A nanobody against a DUF721 domain-containing protein from Endomicrobium

Target sequence: MSWTRSEEIISLLKKNLGLDEDFFTIRKIWEKEIGIGGTEIYGYKSGTIFVQTQSSAASFELTARKKEIIKKLNQYIGSSKIKNIKVKIK

Starting nanobody, numbered sequentially like the target: QVQLQESGGGLVQAGGSLRLSCAASGTSVSRHIVGWYRQAPGKEREFVATISSSGKTEYADSVKGRFTISRDNAKNTVYLQMNSLKPEDTAVYYCAVLIVRLRGGEELELYWGQGTQVTVSS

Predicted complex (target, then binder):
């Protein structure tokens, strides 16, 4: 398969930013099943989900439920690859 | 060592008021996010209110307009003023602080107080 140079650069950026198939699967499950309003997943790399929020309440909930959320997400994807969640407060 | 001590709970008639206090030691309430949560018997712990380091506040819909969170930095204390209390507000109220331990806010630590009972009689 032959790629243009711009497609190769875009693929490399997606890999470096953690924007792969796992990321999009996790984001879909997050939005549909986790139900913590005001949160947005912006990356997934090396087993760590990166979440951002402007809400102090969401930050508390994510931190308090971190282990529960990781367990639930791993159950939905059928693996144990998710290890951690890191929260950026905007 | 971070410690949070709630006080001000008690028994009050419906329509009454209480002010809860959360005195902190081992950390500064002015630099972190502090919140109040509550847990009624047989129910999950639920969000009540938060105040950020910048003073931005958030409230659960069920308490908006009745409860006010505030902070006294000189006393290192956060308050929850609860007005127009209802029997449904009966719960153990917990203070909590969310502390950033790493640069960039990527590692958050959550500390809870021991709780104070609020009982609202009809």
């Amino acid at each position: 398969m032959s790629w243009t140079r711009s497609e190769e650069i875009i693929s490399l950026l997606k890999k470096n930013l953690g924007l792969d198939e796992d990321f999009f699967t996790i984001r879909k499950i997050w939005e549909k099943e986790i139900g913590i309003g005001g949160t947005e997943i912006y990356g997934y790399k090396s087993g760590t989900i990166f979440v951002q929020t402007q809400s102090s309440a969401a930050s508390f909930e994510l931190t308090a439920r971190k282990k529960e959320i990781i367990k639930k997400l791993n159950q939905y994807i059928g693996s144990s690859k998710i290890k951690n969640i890191k929260v950026k407060i905007k | 060592q971070v410690q949070l001590q709630e006080s001000g709970g008690g028994l009050v008639q419906a329509g009454g008021s209480l002010r809860l206090s959360c005195a902190a030691s081992g950390t500064s309430v002015s630099r972190h996010i502090v919140g109040w949560y509550r847990q009624a018997p047989g129910k999950e712990r639920e969000f009540v209110a938060t105040i950020s380091s910048s003073g931005k506040t958030e409230y659960a819909d069920s308490v908006k307009g009745r409860f006010t969170i505030s902070r006294d930095n000189a006393k290192n204390t956060v308050y929850l003023q609860m007005n127009s209390l209802k029997p449904e507000d009966t719960a153990v109220y917990y203070c909590a602080v969310l502390i950033v331990r790493l640069r960039g806010g990527e590692e958050l630590e959550l500390y809870w107080g021991q709780g104070t009972q609020v009982t609202v009689s009809s």

All structures and binding effects described here were predicted by computation, not measured.

The first mutant combined p.Val97Asp and p.Gly105Leu in the binder's CDR3 and ranked worse than its parent, the starting design. Neither molecule could be placed reliably on the target, so no contacts explained the difference.

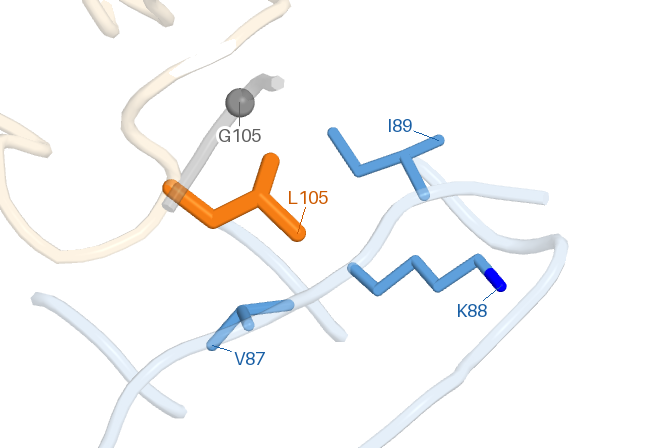
The binder's p.Gly105Leu with target Val87, Lys88 and Ile89; close-ups show the old side chain in gray, the new one in orange and target residues in blue. Here and below, any dashes link polar atoms that lie close in one sampled model; the text follows the consensus of the predictions, so the two can differ.

Pairing p.Gly35Glu in CDR1 with p.Leu108Ser in CDR3 was predicted to be damaging. Both mutations added polarity, but with no dependable pose before or after, the cause remained unknown.

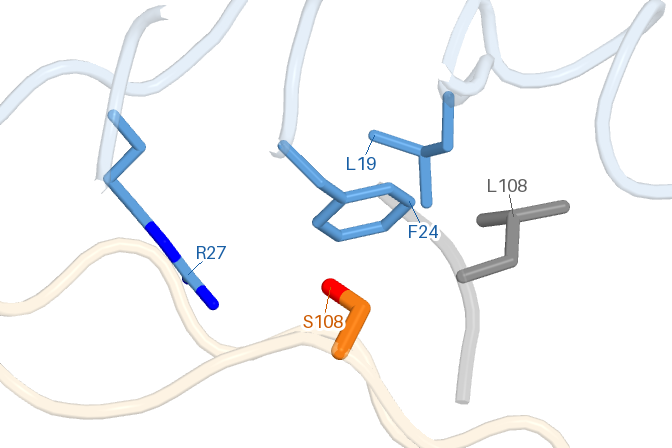
The p.Leu108Ser mutation with target Leu19, Phe24 and Arg27, the parent laid onto the mutant's pose.

The CDR3 mutations p.Gly104Glu and p.Leu108Asn were together predicted to be advantageous, and this mutant became the parent. A credible binding pose emerged, in which binder Asn108 grazed target Thr63 and Val87 while Glu104 found no lasting partner. Replacing glycine can restrict a loop, and asparagine offers hydrogen bonds that leucine cannot, but these sparse contacts did not reveal which mutation mattered.

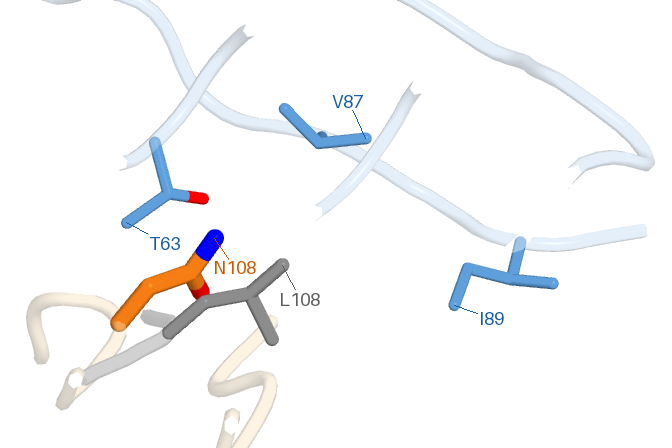
The p.Leu108Asn mutation with target Thr63, Val87 and Ile89.

A mutant carrying p.Val97Thr and p.Leu110Val, both in CDR3, ranked worse. In the parent, binder Leu110 lay against Phe60, Thr63 and Ala64 of a target helix, and Val97 brushed Phe60. The mutant's placement was uncertain. The shorter valine may have failed to reach the helix, or threonine's hydroxyl may have suited a nonpolar setting poorly.

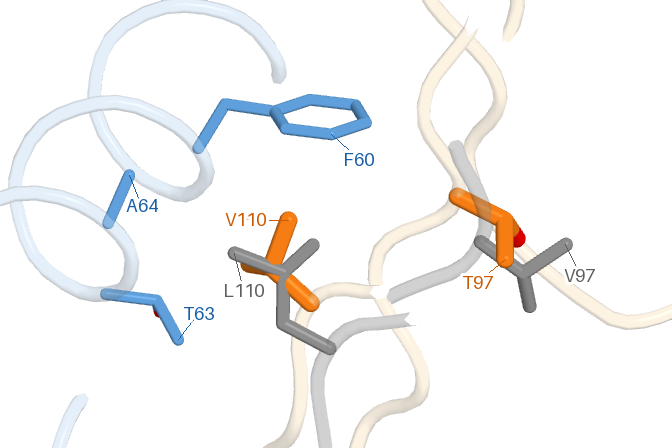
The p.Leu110Val and p.Val97Thr mutations with target Phe60, Thr63 and Ala64.

With p.Ile33Ser in CDR1 and p.Glu107Gly in CDR3, the prediction was for a damaging effect. Binder Ile33 had rested on target Ser56, Phe60 and Ile89, spanning helix and strand. Binder Glu107 had formed a salt bridge with target Lys66 and a hydrogen bond to Asn84. Serine offers little hydrophobic surface and glycine has no carboxylate, so either loss could explain why the pose was no longer well defined.

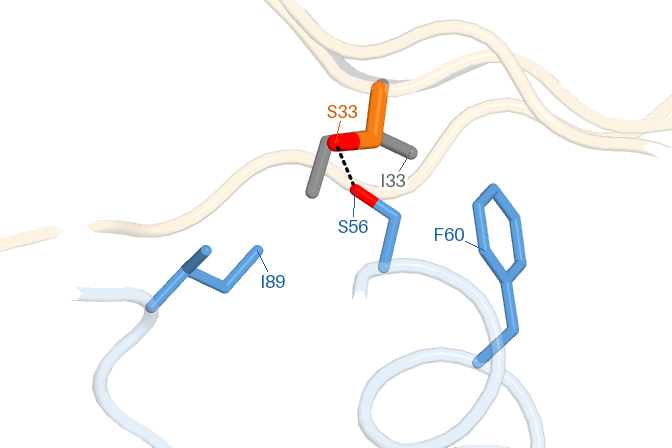
The p.Ile33Ser mutation with target Ser56, Phe60 and Ile89.

The combination of p.Thr50Asn in CDR2 and p.Leu98Phe in CDR3 ranked far worse. Binder Thr50 had packed against target Ser56 and Phe60, and binder Leu98 against Ser59, Phe60 and Thr63. No reliable pose remained. Asparagine lacks threonine's methyl group, while a rigid phenyl ring may have crowded a space that fitted leucine.

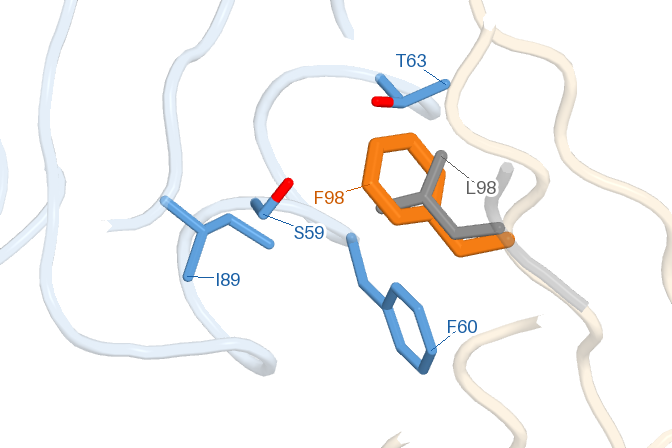
The p.Leu98Phe mutation with target Ser59, Phe60, Thr63 and Ile89.

Introducing p.Val100Ile and p.Leu102Asp into CDR3 gave a mutant that ranked better and replaced the parent. Binder Ile100 skimmed target Val87 and Ile89 just as valine had, and position 102 had no persistent contact in either form. The gain appeared elsewhere, as a hydrogen bond from binder Asn108 to the backbone of target Val87. The mutations may therefore have acted indirectly, settling the loop against the target strand.

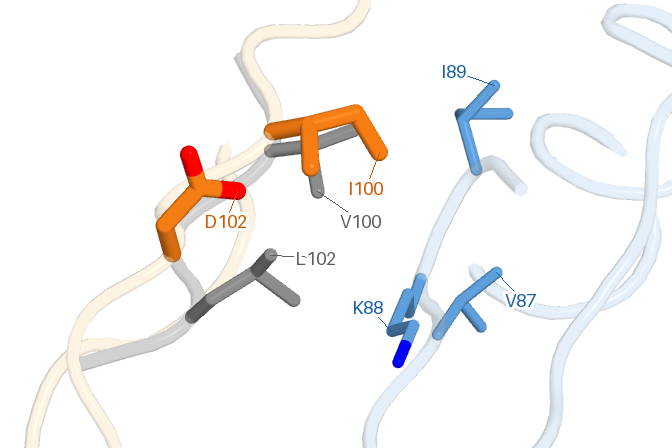
The p.Val100Ile and p.Leu102Asp mutations with target Val87, Lys88 and Ile89.

In CDR3, p.Asn108Asp with p.Leu110Ala was predicted to be severely damaging. The parent's bond from Asn108 to the target Val87 backbone and its packing of Leu110 on Phe60, Thr63 and Ala64 gave way to an unresolved arrangement. Aspartate resembles asparagine in shape but normally cannot donate a side-chain hydrogen bond. Alanine, like valine earlier, shortened position 110 and may have left a gap.

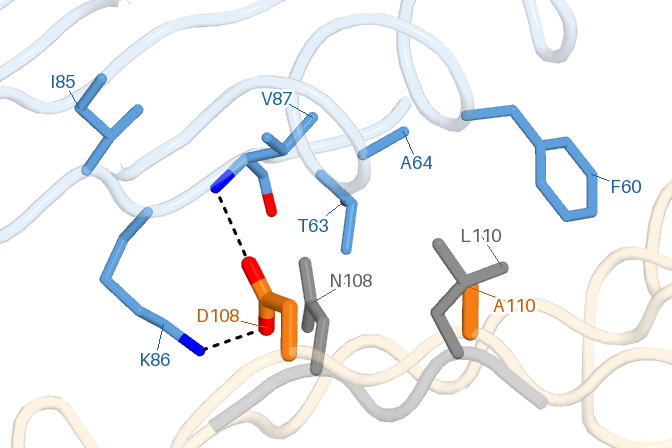
The p.Asn108Asp and p.Leu110Ala mutations with target Phe60, Thr63, Ala64 and Ile85 to Val87.

The CDR3 pair p.Ile100Tyr and p.Arg101Asp ranked worse. Tyrosine packed against target Lys88 and Ile89, where isoleucine had only skimmed Val87 and Ile89. Binder residue 101 kept its backbone hydrogen bond to target Lys86 despite the charge reversal. These contacts did not account for the decline, and fuller packing was evidently no guarantee of better predicted binding.

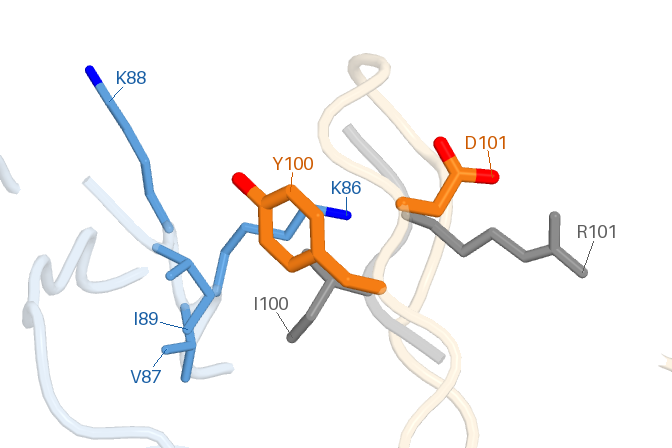
The p.Ile100Tyr and p.Arg101Asp mutations with target Lys86, Val87, Lys88 and Ile89.

Together, p.Thr50Ile in CDR2 and p.Val97Ile in CDR3 were predicted to be highly damaging. Binder Thr50 had sat on target Ser56 and Phe60, with Val97 at the fringe of Phe60, but the mutant could not be positioned with confidence. Since both a polar and a hydrophobic replacement of Thr50 had now accompanied steep declines, its compact shape may have mattered more than its polarity.

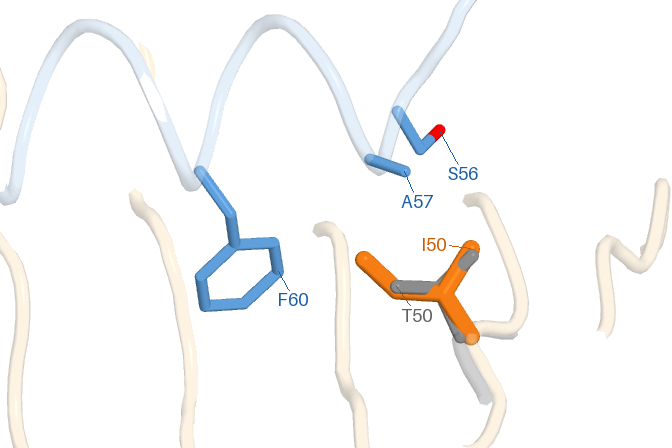
The p.Thr50Ile mutation with target Ser56, Ala57 and Phe60.

When p.Ile33Lys in CDR1 was joined by p.Thr50His in CDR2, the mutant ranked far worse. Both original side chains had covered target Ser56 and Phe60, with binder Ile33 also reaching Ile89. A charged lysine and a bulky imidazole were probably poor fits for this closely packed patch, and no clear binding mode survived.

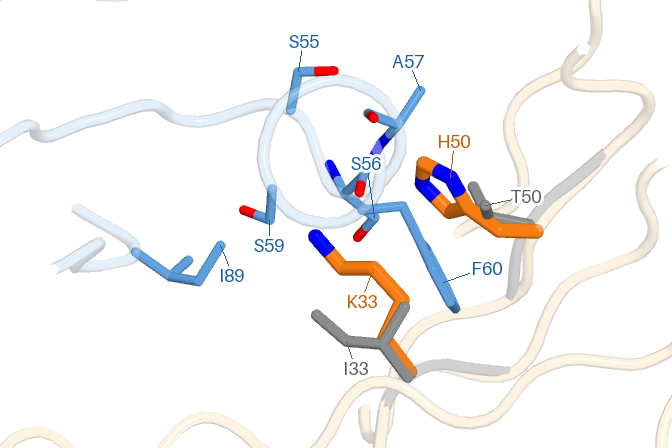
The p.Ile33Lys and p.Thr50His mutations with target Ser55 to Ala57, Ser59, Phe60 and Ile89, the mutant laid onto the parent's pose.

Far worse than the parent was the ranking for p.Ile33Phe in CDR1 with p.Glu58Thr in CDR2. Binder Glu58 had lain against target Ser55, hydrogen bonding to it and to the backbone of Ser56 and Ala57. A carboxylate suits the exposed amide groups at the start of a helix, and threonine is shorter and uncharged. Phenylalanine may also have been too broad for Ile33's place among target Ser56, Phe60 and Ile89. The pose became doubtful, with neither mutation separable as the cause.

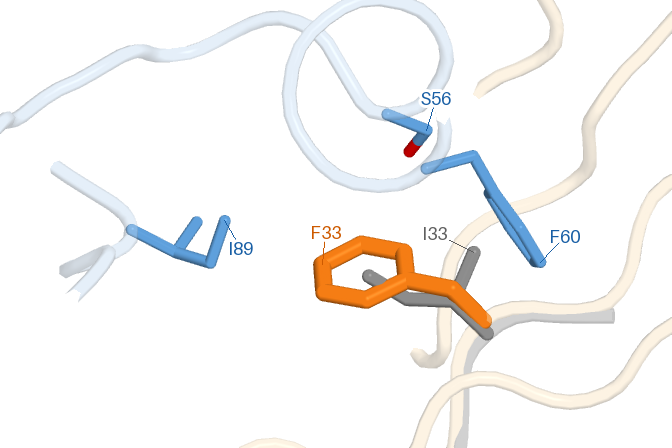
The p.Ile33Phe mutation with target Ser56, Phe60 and Ile89.

The mutations p.Val34Trp in CDR1 and p.Arg101Asp in CDR3 were predicted to be tolerated, ranking about level with the parent, which was retained. Binder residue 34 still met target Phe60 only lightly, and residue 101 again preserved its backbone bond to Lys86. Binder Ile100 gained packing on target Ile89, and Arg103 a backbone bond to Lys86, without net benefit. This suggested that Tyr100 had been the liability in the earlier Asp101 mutant, although Trp34 could have masked a cost here.

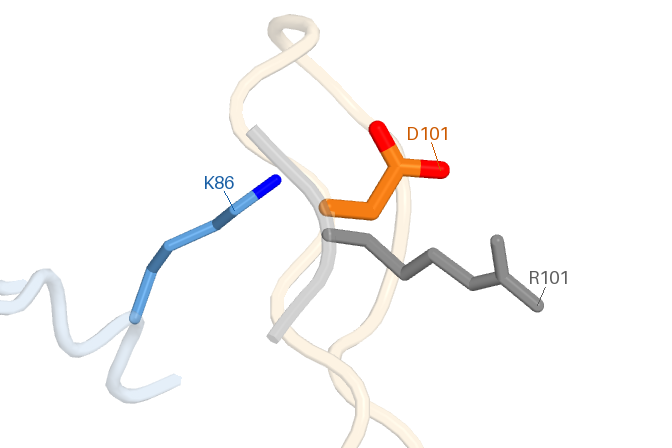
The p.Arg101Asp mutation with target Lys86.

A strongly damaging effect was predicted for p.Gly35Leu in CDR1 with p.Arg103Ser in CDR3. In the parent, binder Gly35 just reached target Phe60 and Arg103 made slight contact with Lys86. The mutant lacked a trustworthy pose. Glycine may have left necessary room for the target's aromatic ring, though the loss of arginine could also have contributed.

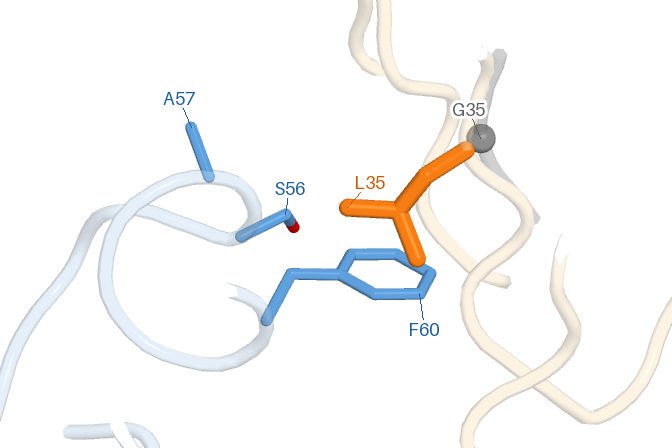
The p.Gly35Leu mutation with target Ser56, Ala57 and Phe60, the mutant laid onto the parent's pose.

The mutant with p.Asp102Arg and p.Gly105Glu in CDR3 ranked better and was carried forward as the parent. Neither position engaged the target consistently, before or after. However, binder Arg103 gained a backbone hydrogen bond to target Lys86, and Asn108 packed against that same lysine. An effect on loop conformation seemed plausible, especially since position 102 had now featured in improvements with either charge.

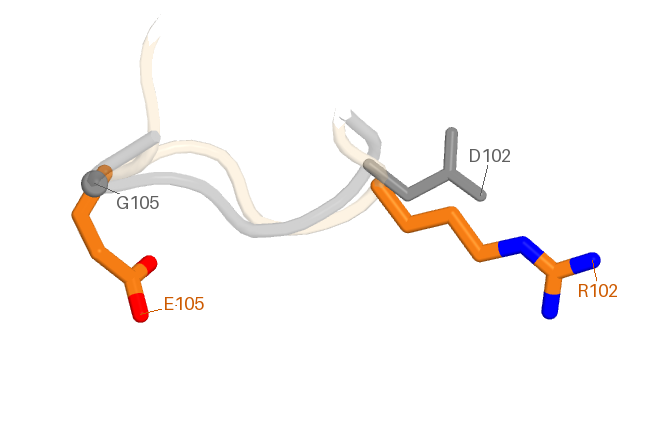
The p.Asp102Arg and p.Gly105Glu mutations, with no target residue near enough to be drawn.

Combining p.Ala96Trp and p.Leu98Thr in CDR3 was predicted to be very damaging. Binder Ala96 had packed directly on target Phe60, and Leu98 on Ser59, Phe60 and Thr63. Tryptophan probably overfilled the space beside the ring, while threonine offered less nonpolar surface than leucine. Either could have caused the loss of a settled pose.

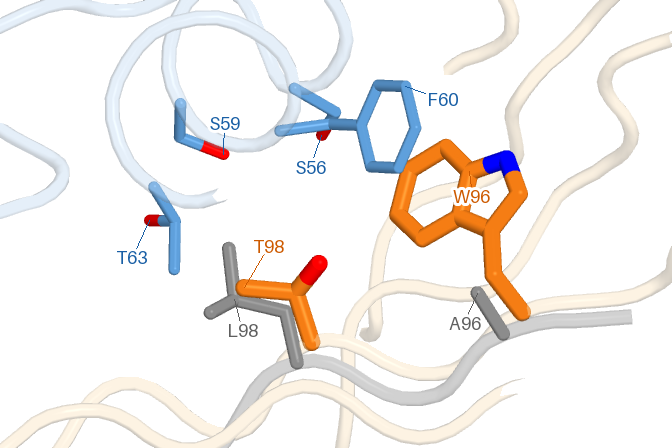
The p.Leu98Thr and p.Ala96Trp mutations with target Ser56, Ser59, Phe60 and Thr63.

The CDR3 substitutions p.Glu106Ile and p.Asn108Leu ranked far worse. Binder Glu106 had bonded through its backbone to target Lys86, while Asn108 packed on Lys86 and bonded to the Val87 backbone. The mutant's position on the target was unclear. Leucine, like aspartate, lacks asparagine's hydrogen-bonding amide, and the branched isoleucine may have disturbed the neighboring backbone.

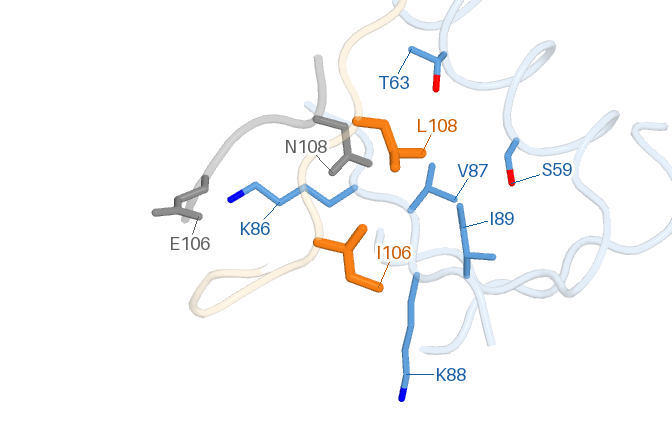
The p.Asn108Leu and p.Glu106Ile mutations with target Ser59, Thr63 and Lys86 to Ile89.

The best design overall carried p.Val100Ile, p.Leu102Arg, p.Gly104Glu, p.Gly105Glu and p.Leu108Asn, all in CDR3. It ranked far better than the starting nanobody, and its predicted interface was moderately confident.

Final sequence: QVQLQESGGGLVQAGGSLRLSCAASGTSVSRHIVGWYRQAPGKEREFVATISSSGKTEYADSVKGRFTISRDNAKNTVYLQMNSLKPEDTAVYYCAVLIIRRREEEENELYWGQGTQVTVSS

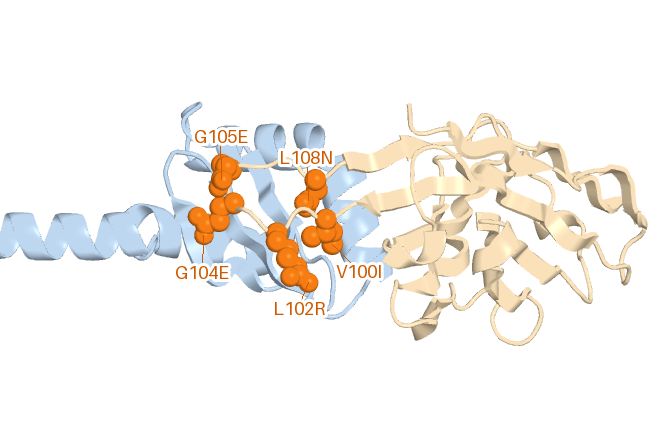
The whole final complex, with the target in pale blue, the binder in pale orange and side chains that differ from the start as orange spheres.

The predictions favored a close, largely nonpolar fit around target Phe60. The binder supplied aliphatic side chains at Ile33, Leu98 and Leu110, compact ones at Thr50 and Ala96, and glycine at 35. Its framework added aromatic contacts, Tyr37 on target Phe60 and Phe47 on Ala57. Around this core, the favored design kept carboxylates at Glu58, for target Ser55 to Ala57, and at Glu107, for target Lys66 and Asn84. Along the target strand, it used the Asn108 amide at Val87 and the backbones of residues 101, 103 and 106 at Lys86, while Glu104 packed on target Phe50.

Because mutations came in pairs, individual preferences remained inferences. On that basis, the predictions favored polar or charged residues at binder positions 102, 104 and 105, and argued against enlarging, shortening or charging the side chains packed on target Phe60, or removing the binder's hydrogen-bonding groups at 58, 107 and 108.